The patch of target that this binder covers is mixed in character. Strands supply greasy and aromatic side chains, a histidine-rich stretch adds polar ones, and the chain's flexible beginning and its far end both lie within reach. The target is a lipase family protein from Wolbachia, and the sequence shown may be only one of its domains. The binder is a 72-residue minibinder that meets this patch mostly with its own strands. Poses, contacts and binding outcomes here are all computed from models of the two proteins together; nothing has been measured.

Target sequence: MYKTRAELISEGYEIIPFGNSFEKDAGHVFIKGKEITIAYHGTRLSQSFNDGITDINVLFATSEFLPEGGRIHCGFYNSFMDSWPNLYGILKSHAEKQGSEIKDFKINLTGHSMGGAIAKIAALCLNKTEGAEDVHVATFGDPRVFDLTASEFYNDVLQEKNH

Starting design: QSSSISIQEYEDEDGNEFVVVTFGGEEVPPEPDPEELEDVDVDDDDIAYVEVGEYNGNPYIRVIHPRPSSNQ

The predicted pose of the binder on its target:
């Protein structure tokens, strides 16, 4: 049985939507105690993703959380970056409010289709930039987001279930 | 020991598709009650819905992803 927002809040959940610079919903964060669950929305992708897939299909990502030579699909990377500052701000603010660091939480990430691709990027970024090691990723119907090098790196550092 | 994760796919009588992701203890709770999926607003197909429960004494959180209807 699923619960209303009000019922979840009465049980101690915080439910925080996050979006991109265009104020569209990219997903929701569900927080209770030391467990954070991040659900990315599925097939309604940002304009930034569409710009990426019409002009450039593959882009070398040089972000600090990727290994040397690893690459991320440019459309999914753009969509991830559209929402990441907002999501990160939510996670950081919550951890500081509890006197904790993001790495002190159990973090669940999930996403459908394109949201699943973005969830994988977010999981890797949290691991590499915040040292989060208790990260669980569940995605389904998701397209390929990493090249071979980045995928091997991702699989070495994160545990996930795919469908 | 890591938590269990399950992914389950559903289609209701009207053809609406759902994917249900469960993060829980060592056991996966049973499939969601189909009647409860009827209350999910499929018109807003990118909104994540949450079920919170307990199965065999273990709390779980279940995220319901409505899949958008394409080409109505």
């Amino acid at each position: 049985m699923y619960k209303t927002r009000a019922e979840l809040i009465s049980e101690g959940y915080e439910i925080i939507p996050f979006g991109n610079s265009f104020e569209k919903d990219a997903g929701h964060v569900f927080i209770k105690g030391k467990e954070i669950t991040i659900a990315y929305h599925g097939t309604r992708l940002s304009q930034s993703f569409n710009d990426g897939i019409t002009d450039i299909n593959v882009l070398f990502a040089t972000s600090e959380f990727l290994p040397e030579g690893g690459r991320i699909h440019c459309g999914f990377y753009n969509s991830f970056m559209d929402s990441w500052p907002n999501l990160y701000g939510i996670l950081k603010s919550h951890a500081e409010k509890q006197g904790s660091e993001i790495k002190d939480f159990k973090i669940n990430l999930t996403g459908h289709s394109m949201g699943g691709a973005i969830a994988k990027i977010a999981a890797l970024c949290l691991n590499k930039t915040e040292g989060a090691e208790d990260v669980h990723v569940a995605t389904f119907g998701d397209p390929r987001v990493f090249d071979l090098t980045a995928s091997e790196f991702y699989n070495d550092v994160l545990q996930e279930k795919n469908h | 020991q890591s938590s269990s994760i399950s992914i389950q796919e559903y289609e209701d009588e009207d053809g609406n598709e759902f994917v249900v992701v469960t993060f829980g203890g060592e056991e996966v709770p049973p499939e969601p009650d189909p009647e409860e999926l009827e209350d999910v607003d499929v018109d807003d197909d990118d909104i994540a819905y949450v079920e919170v429960g307990e199965y065999n004494g273990n709390p779980y959180i279940r995220v319901i992803h409505p899949r958008p209807s394409s080409n109505q």

The starting design has no reliably modelled pose, so its contacts can't be described. Each design below changes a few binder residues and is compared with the reference, the best design so far.

The first design makes two changes on the binder's third strand, Val50 to Pro and Val52 to Thr. Together they are predicted to strengthen binding, and this design becomes the reference. Pro50 now sits against the target's Leu8 and Phe30, while Thr52 hydrogen-bonds to the target's Lys3 and rests on its Tyr13. Thr probably helps by offering a polar group that Val lacks, though the pair was not split.

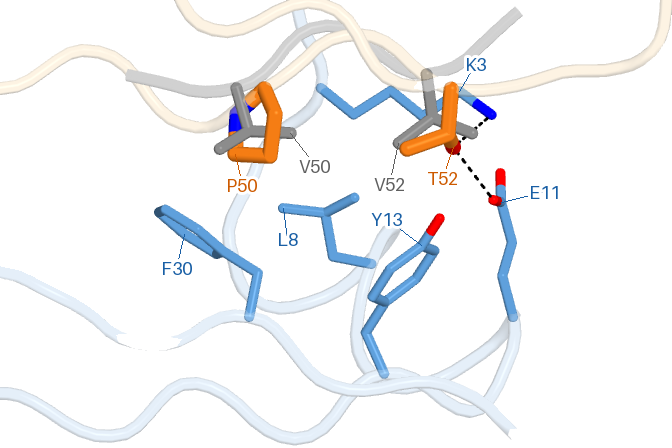
Val50 to Pro and Val52 to Thr, with old side chains in gray, new ones in orange, and the target's Lys3, Leu8, Glu11, Tyr13 and Phe30 in blue. Only one of the repeated predictions is pictured each time, with dashes for its possible hydrogen bonds; the text counts only contacts that most of the models share.

Next come Tyr49 to Gln on strand 3 and Ile61 to Leu on strand 4. This design is predicted to weaken binding severely, so the reference stays. There, Tyr49 leans on the target's Arg5, and Ile61 on its Tyr13 and Thr37; with the changes, no dependable pose remains. Gln gives up an aromatic ring, which may matter, but Leu is as greasy as Ile and the two effects can't be separated.

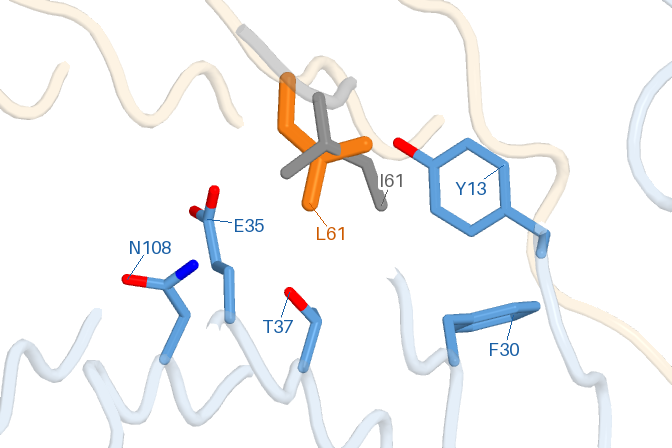
Ile61 to Leu, shown with the target's Tyr13, Phe30, Glu35, Thr37 and Asn108.

Another design takes Glu36 to Phe and Glu38 to Trp on the binder's helix, plus Arg67 to Gln on strand 4. Binding is predicted to weaken, and the reference is kept. Glu36 had been packing against the target's Met1, while Glu38 and Arg67 had only light contact with Tyr2 and His112. Two large aromatics replace two charged residues, which may disturb the helix's fit, but the contacts don't settle it.

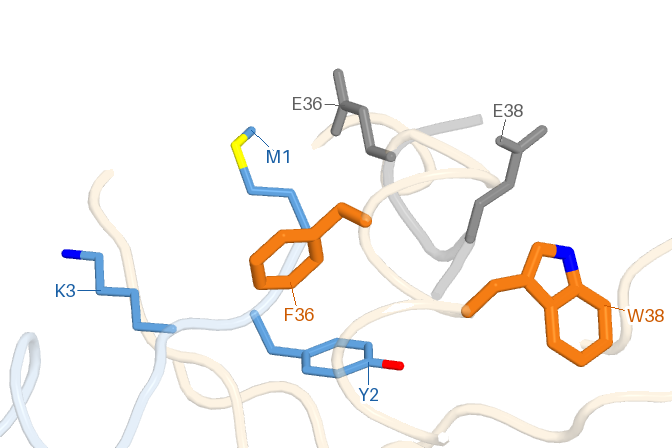
Glu36 to Phe and Glu38 to Trp, laid onto the earlier design's pose beside the target's Met1, Tyr2 and Lys3.

Ser3 to Val, Val21 to Thr and Glu51 to Met are tried together. The predicted loss of binding is large, and the reference is unchanged. In it, Ser3 hydrogen-bonds to the target's His136, Val21 packs against Ala138 and Phe140, and Glu51 lies along Met1 and Tyr2. Val can't replace Ser's hydrogen bond, and Thr is more polar than Val beside Phe140; either could contribute.

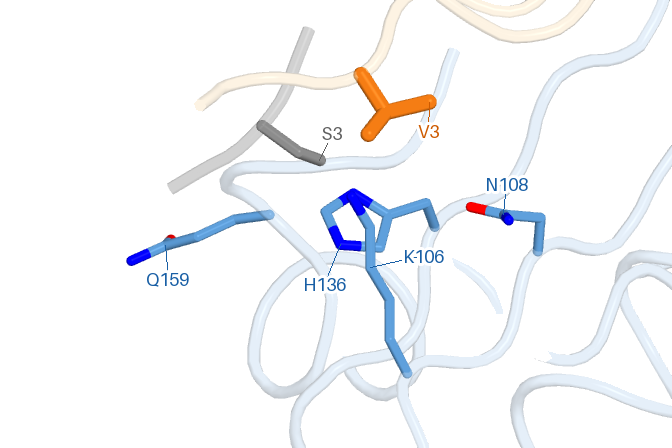
Ser3 to Val, shown with the target's Lys106, Asn108, His136 and Gln159.

Back on strand 3, Ala48 becomes Ile and Pro50 returns to Val. This design is predicted to strengthen binding and is carried forward as the new reference. Ala48 had no lasting contact, whereas Ile48 reaches the target's His28, Phe30 and His41. Val50 keeps Leu8 and Phe30 and pairs backbone to backbone with Lys3. The larger greasy side chain at 48 is a plausible source of the gain, though position 50 changed too.

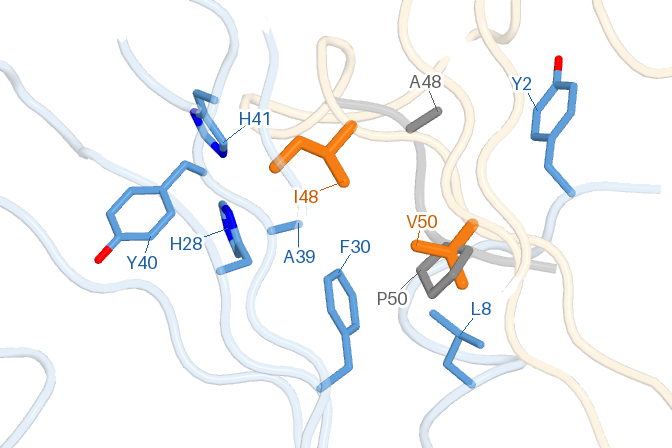
Ala48 to Ile and Pro50 to Val, shown with the target's Tyr2, Leu8, His28, Phe30, Ala39, Tyr40 and His41.

The following design combines Phe23 to Leu, Tyr49 to Phe and Val50 to Ala. It is predicted to weaken binding greatly and is set aside. Phe23, on strand 2, touches the target's Thr37, Asn108, Thr110, His136 and Ala138 in the reference; Tyr49 packs on Tyr2, and Val50 on Leu8 and Phe30. Leu has no ring and Ala is smaller than Val, so lost packing is a fair guess, with the blame unassigned.

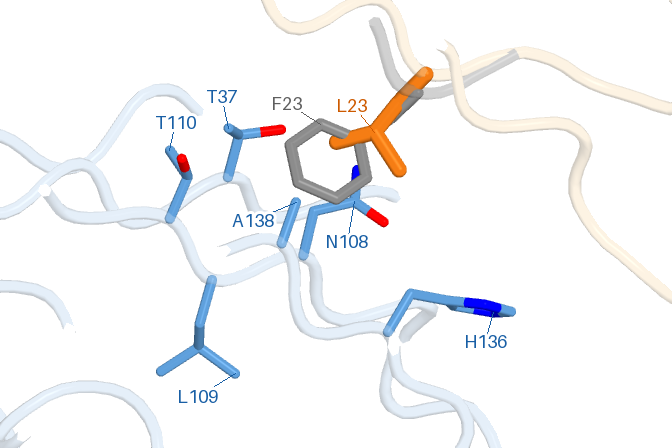
Phe23 to Leu, laid onto the earlier design's pose beside the target's Thr37, Asn108, Leu109, Thr110, His136 and Ala138.

Phe23 to Tyr comes with Ile48 to Val and Val63 to Tyr. Again binding is predicted to weaken by a wide margin, and the reference holds. Val63, on strand 4, packs against the target's Thr110 there, close to where Phe23 sits. Tyr keeps a ring at 23 but adds a hydroxyl, and Tyr at 63 is much bulkier than Val, so crowding is one possible cause.

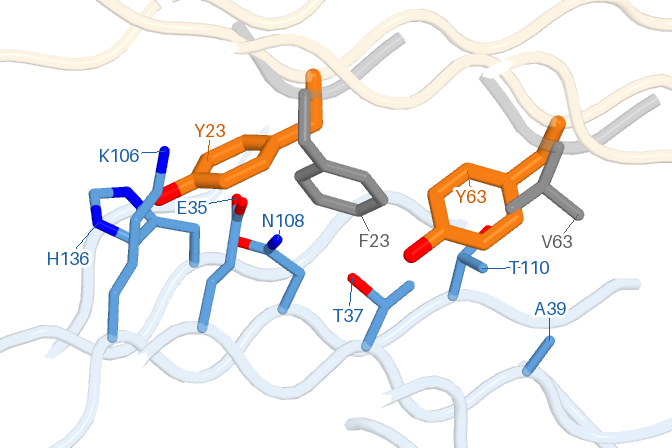
Phe23 to Tyr and Val63 to Tyr, laid onto the earlier design's pose beside the target's Glu35, Thr37, Ala39, Lys106, Asn108, Thr110 and His136.

Three polar changes follow: Ile5 to Lys, Ile7 to Arg and Phe23 to His. This design is predicted to weaken binding sharply and is not kept. On strand 1 of the reference, Ile5 packs against the target's His136 and Lys161, and Ile7 against Ala138, Lys161, Asn162 and His163. Adding positive charge near Lys161 may be costly through repulsion, but the change at 23 is mixed in.

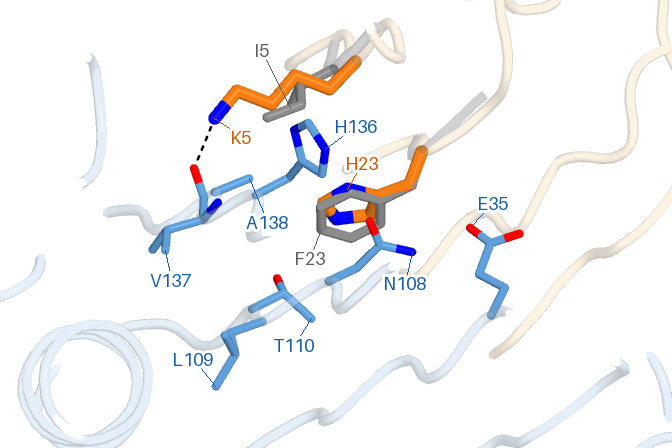
Phe23 to His and Ile5 to Lys, shown with the target's Glu35, Asn108, Leu109, Thr110, His136, Val137 and Ala138.

A gentler pair is Glu9 to Asp and Val21 to Ala. Predicted binding is essentially unchanged, so the reference stays. Asp9 keeps both the hydrogen bond to and the packing on the target's His163, probably because it carries the same charge as Glu. Ala21 still meets Phe140 but lets go of Ala138, and small gains and losses elsewhere appear to balance.

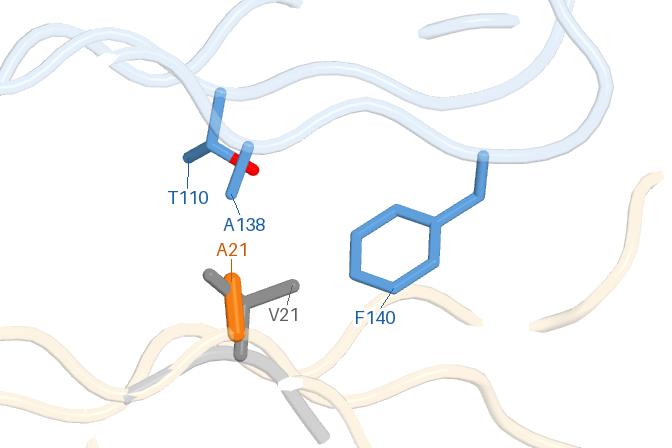
Val21 to Ala, shown with the target's Thr110, Ala138 and Phe140.

Val19 to Thr, Val50 to Phe and Val63 to His make up another design. It is predicted to weaken binding heavily, leaving the reference in place. In that reference Val19 packs on the target's Phe140, Val50 on Leu8 and Phe30, and Val63 on Thr110. The new residues are more polar at 19 and 63 and far larger at 50, any of which could upset a snug greasy fit.

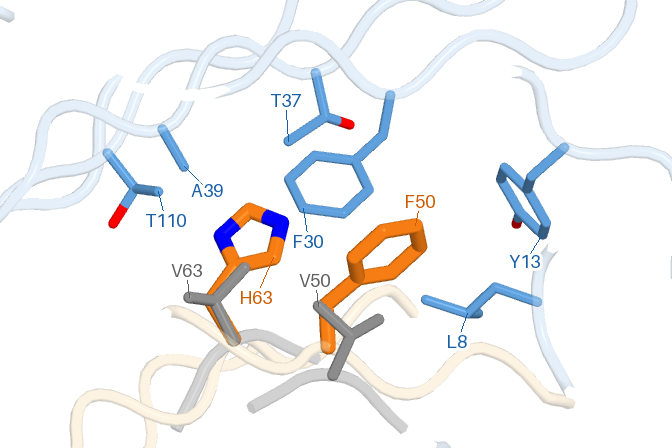
Val50 to Phe and Val63 to His, shown with the target's Leu8, Tyr13, Phe30, Thr37, Ala39 and Thr110.

Now Ile5 becomes Glu, Ile47 becomes Leu and Ile48 becomes Met. The prediction is a large loss of binding, and the reference survives. Ile5 packs on the target's His136 and Lys161, Ile48 on His28, Phe30 and His41, while Ile47 has no lasting contact. Glu's charge is opposite to that of Lys161, so charge alone doesn't explain the result; losing a greasy side chain at 5 might.

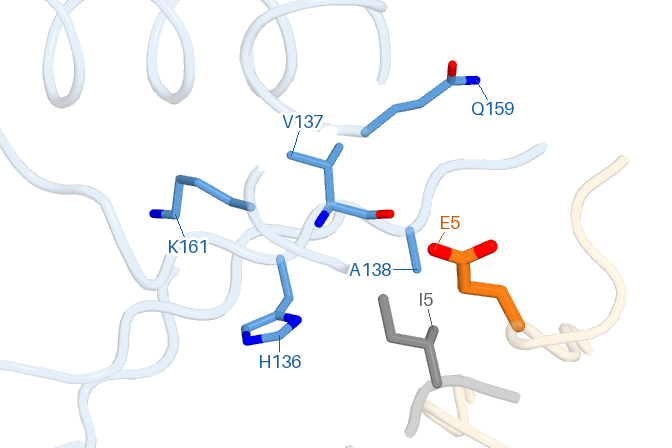
Ile5 to Glu, shown with the target's His136, Val137, Ala138, Gln159 and Lys161.

Val19 to Ile is paired with Thr52 to Tyr. Binding is predicted to weaken badly, and the reference is retained. Thr52 there hydrogen-bonds to the target's Lys3 and Glu11 and packs on Tyr13. Tyr is far larger than Thr and may not fit the same space, whereas Val to Ile at 19 is a small step, though not a proven harmless one.

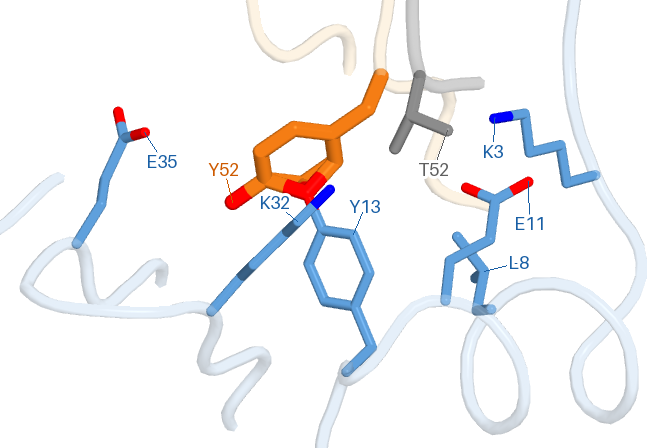
Thr52 to Tyr, shown with the target's Lys3, Leu8, Glu11, Tyr13, Lys32 and Glu35.

A further design has Ile7 to Lys, Val19 to Leu and Asn71 to Gln. It is predicted to strengthen binding and takes over as the reference. Lys7 hydrogen-bonds to the target's backbone at Thr139 and His163 and still packs on Ala138, Phe140 and His163. Leu19 adds His112 to the Phe140 contact, and Gln71 touches Arg44. Lys can make hydrogen bonds that Ile can't, which may explain part of the gain, but three changes share it.

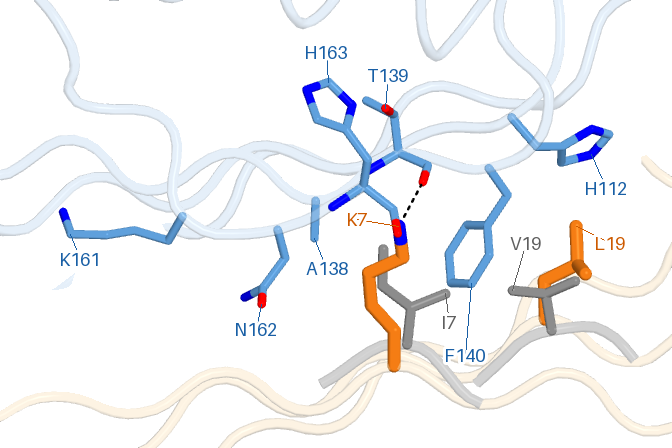
Ile7 to Lys and Val19 to Leu, shown with the target's His112, Ala138, Thr139, Phe140, Lys161, Asn162 and His163.

Lys7 then goes back to Ile, alongside Ile48 to Leu. This design is predicted to weaken binding strongly and is dropped. Ile7 still packs on the target's Ala138, Phe140 and His163 and regains Lys161, but both backbone hydrogen bonds vanish. Leu48 keeps the Ala39 and His41 contacts that Ile48 has in this reference. The missing hydrogen bonds are the clearest visible loss, though Leu48 can't be excluded.

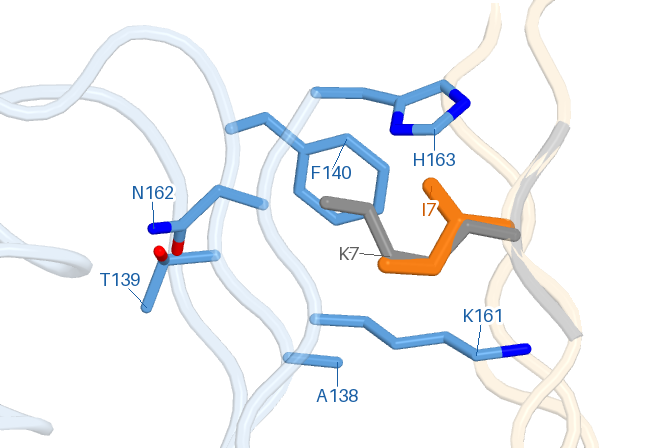
Lys7 to Ile, shown with the target's Ala138, Thr139, Phe140, Lys161, Asn162 and His163.

Leu19 to Val and Thr52 to Pro come together next. A steep drop in binding is predicted, so the reference remains. Pro52 still packs on the target's Leu8 and Tyr13, but the hydrogen bonds to Lys3 and Glu11 are gone, and Val19 no longer reaches His112. Pro's side chain has no polar group to replace Thr's, a likely part of the cost.

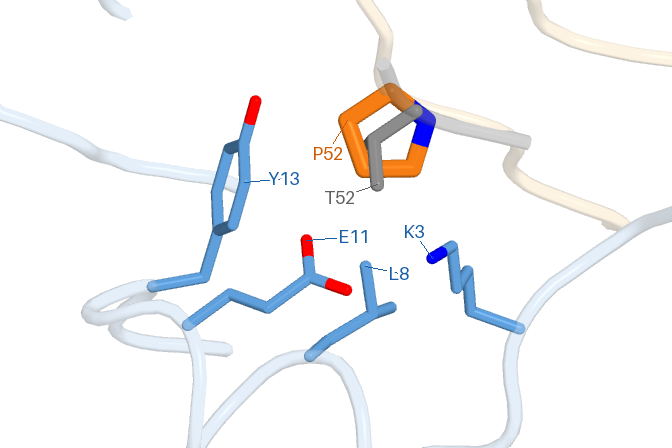
Thr52 to Pro, shown with the target's Lys3, Leu8, Glu11 and Tyr13.

Ile5 to Arg, Val20 to Ile and Glu36 to Lys form the next design. It too is predicted to weaken binding markedly, and the reference stands. Arg5 trades packing on the target's His136 for contact with Val137, including a hydrogen bond to its backbone. Lys36 now packs on Tyr2, but Lys7 loses its hold on His163. Arg may suit this greasy spot less well than Ile, despite its new bond.

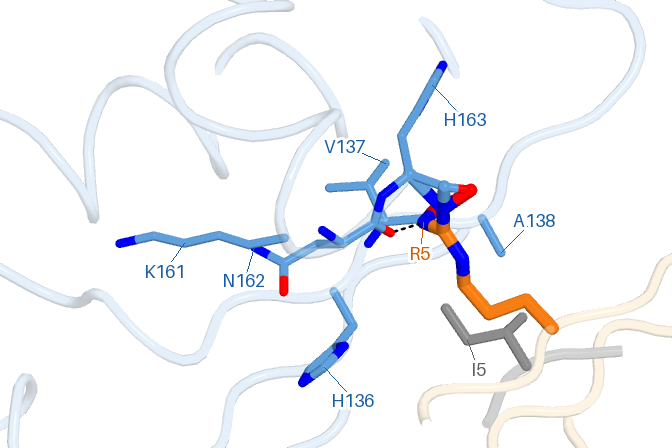
Ile5 to Arg, shown with the target's His136, Val137, Ala138, Lys161, Asn162 and His163.

Ser3 to Phe, Ile5 to Asn and Ile48 to Met follow. Binding is predicted to weaken, and the reference is untouched. Phe3 packs more firmly on the target's Lys106 and His136, and Met48 gains His28 and Phe30 while losing Ala39. Asn5, however, has only faint contacts, and Lys7 again loses His163. Polar Asn in place of greasy Ile is a possible cause, since extra contacts elsewhere don't make up the difference.

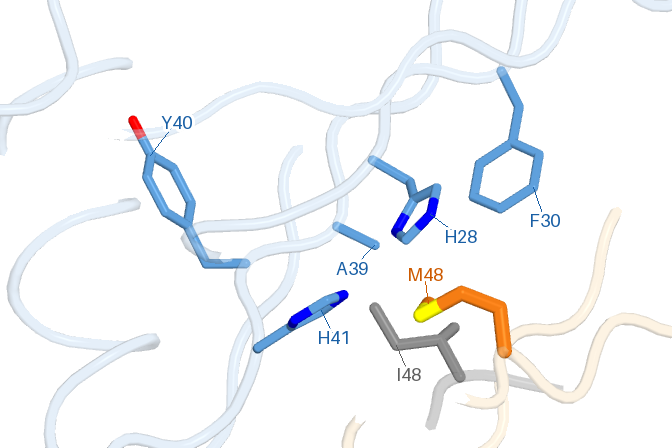
Ile48 to Met, shown with the target's His28, Phe30, Ala39, Tyr40 and His41.

Two strand 2 residues change in the next design, Leu19 to Val and Phe23 to Leu. Predicted binding weakens a great deal, and the reference is kept. Leu19 packs on the target's His112 and Phe140, and Phe23 on Thr37, Asn108, Thr110, His136 and Ala138. Both replacements are smaller, so poorer filling of the surface is a reasonable inference, and the modelled pose is no longer trustworthy.

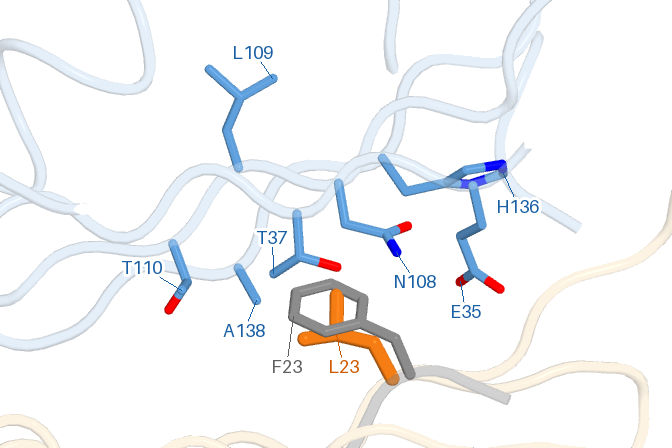
Phe23 to Leu, shown with the target's Glu35, Thr37, Asn108, Leu109, Thr110, His136 and Ala138.

Val40 to Leu, Val50 to Pro and Pro66 to Val are introduced together. They are predicted to strengthen binding by a large margin, and this design becomes the reference. Leu40 stays on the target's Tyr2, and Pro50 keeps Leu8, Phe30 and the backbone pairing with Lys3. Pro66 had only a light touch on His112, and Val66 has none. Elsewhere, the binder's Asp46 gains hydrogen bonds to His112 and the backbone of Gly42. The contacts at the changed positions barely move, so they don't explain so large a gain.

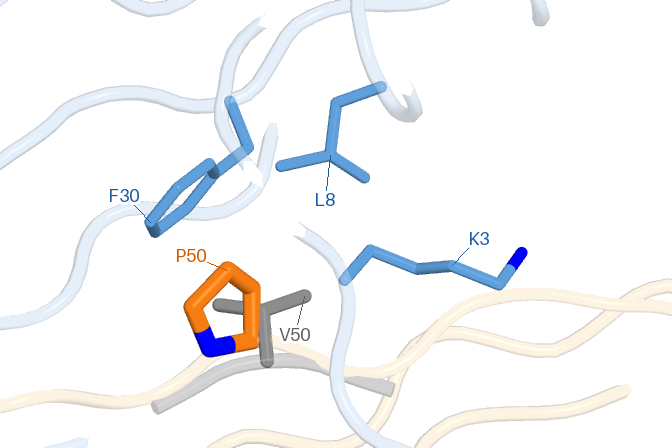
Val50 to Pro, shown with the target's Lys3, Leu8 and Phe30.

That design is the best overall, with a confidently modelled interface and binding predicted to be far stronger than the start's.

Final design: QSSSISKQEYEDEDGNEFLVVTFGGEEVPPEPDPEELEDLDVDDDDIIYPETGEYNGNPYIRVIHVRPSSQQ

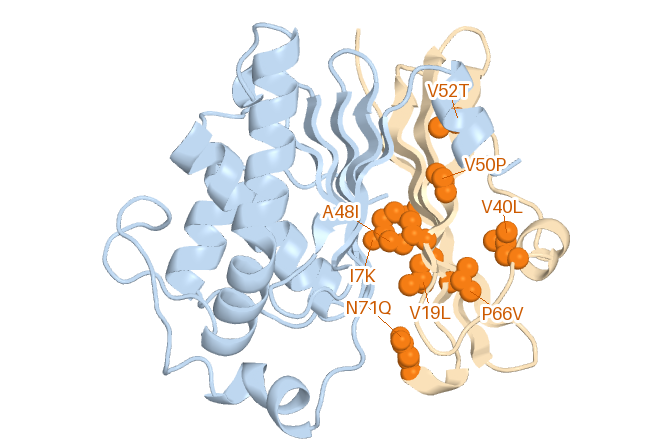
The whole final complex, with the target in pale blue, the binder in pale orange, and side chains that differ from the start as orange spheres.

What this target wants, as far as the predictions show, is a greasy, well-filled center with hydrogen bonds around it. Binder position 23 calls for Phe: Leu, Tyr and His all appear in designs predicted to be much weaker, though always with other changes. Beside it, 19 favors Leu, which spans the target's His112 and Phe140, and 63 favors a compact Val against Thr110. Position 21 tolerates Ala but may not welcome Thr.

Position 5 seems to need a greasy side chain, since Lys, Glu, Arg and Asn all come with losses. Position 7 is different: Lys does well there, able to pack and to hydrogen-bond to the target's backbone. Positive charge alone isn't the rule, because Arg at 7 appears in a much weaker design, alongside two other changes.

On strand 3, Ile at 48 beats Ala in the one comparison available, and swaps to Val, Leu or Met never come with a gain. Thr at 52 suits the polar spot by Lys3 and Glu11, where Tyr and Pro fare badly. Position 50 is less clear: Pro and Val each appear in improved designs, while Ala and Phe appear only in weaker ones.

The predictions therefore favor keeping Phe23, Leu19 and Ile5 greasy, and keeping Lys7 and Thr52 as hydrogen-bonding residues. They warn against polar or charged side chains at 5 and 23, and against bulky ones at 52 and 63. Because nearly every design changed several residues at once, these are patterns to test one change at a time, not settled rules.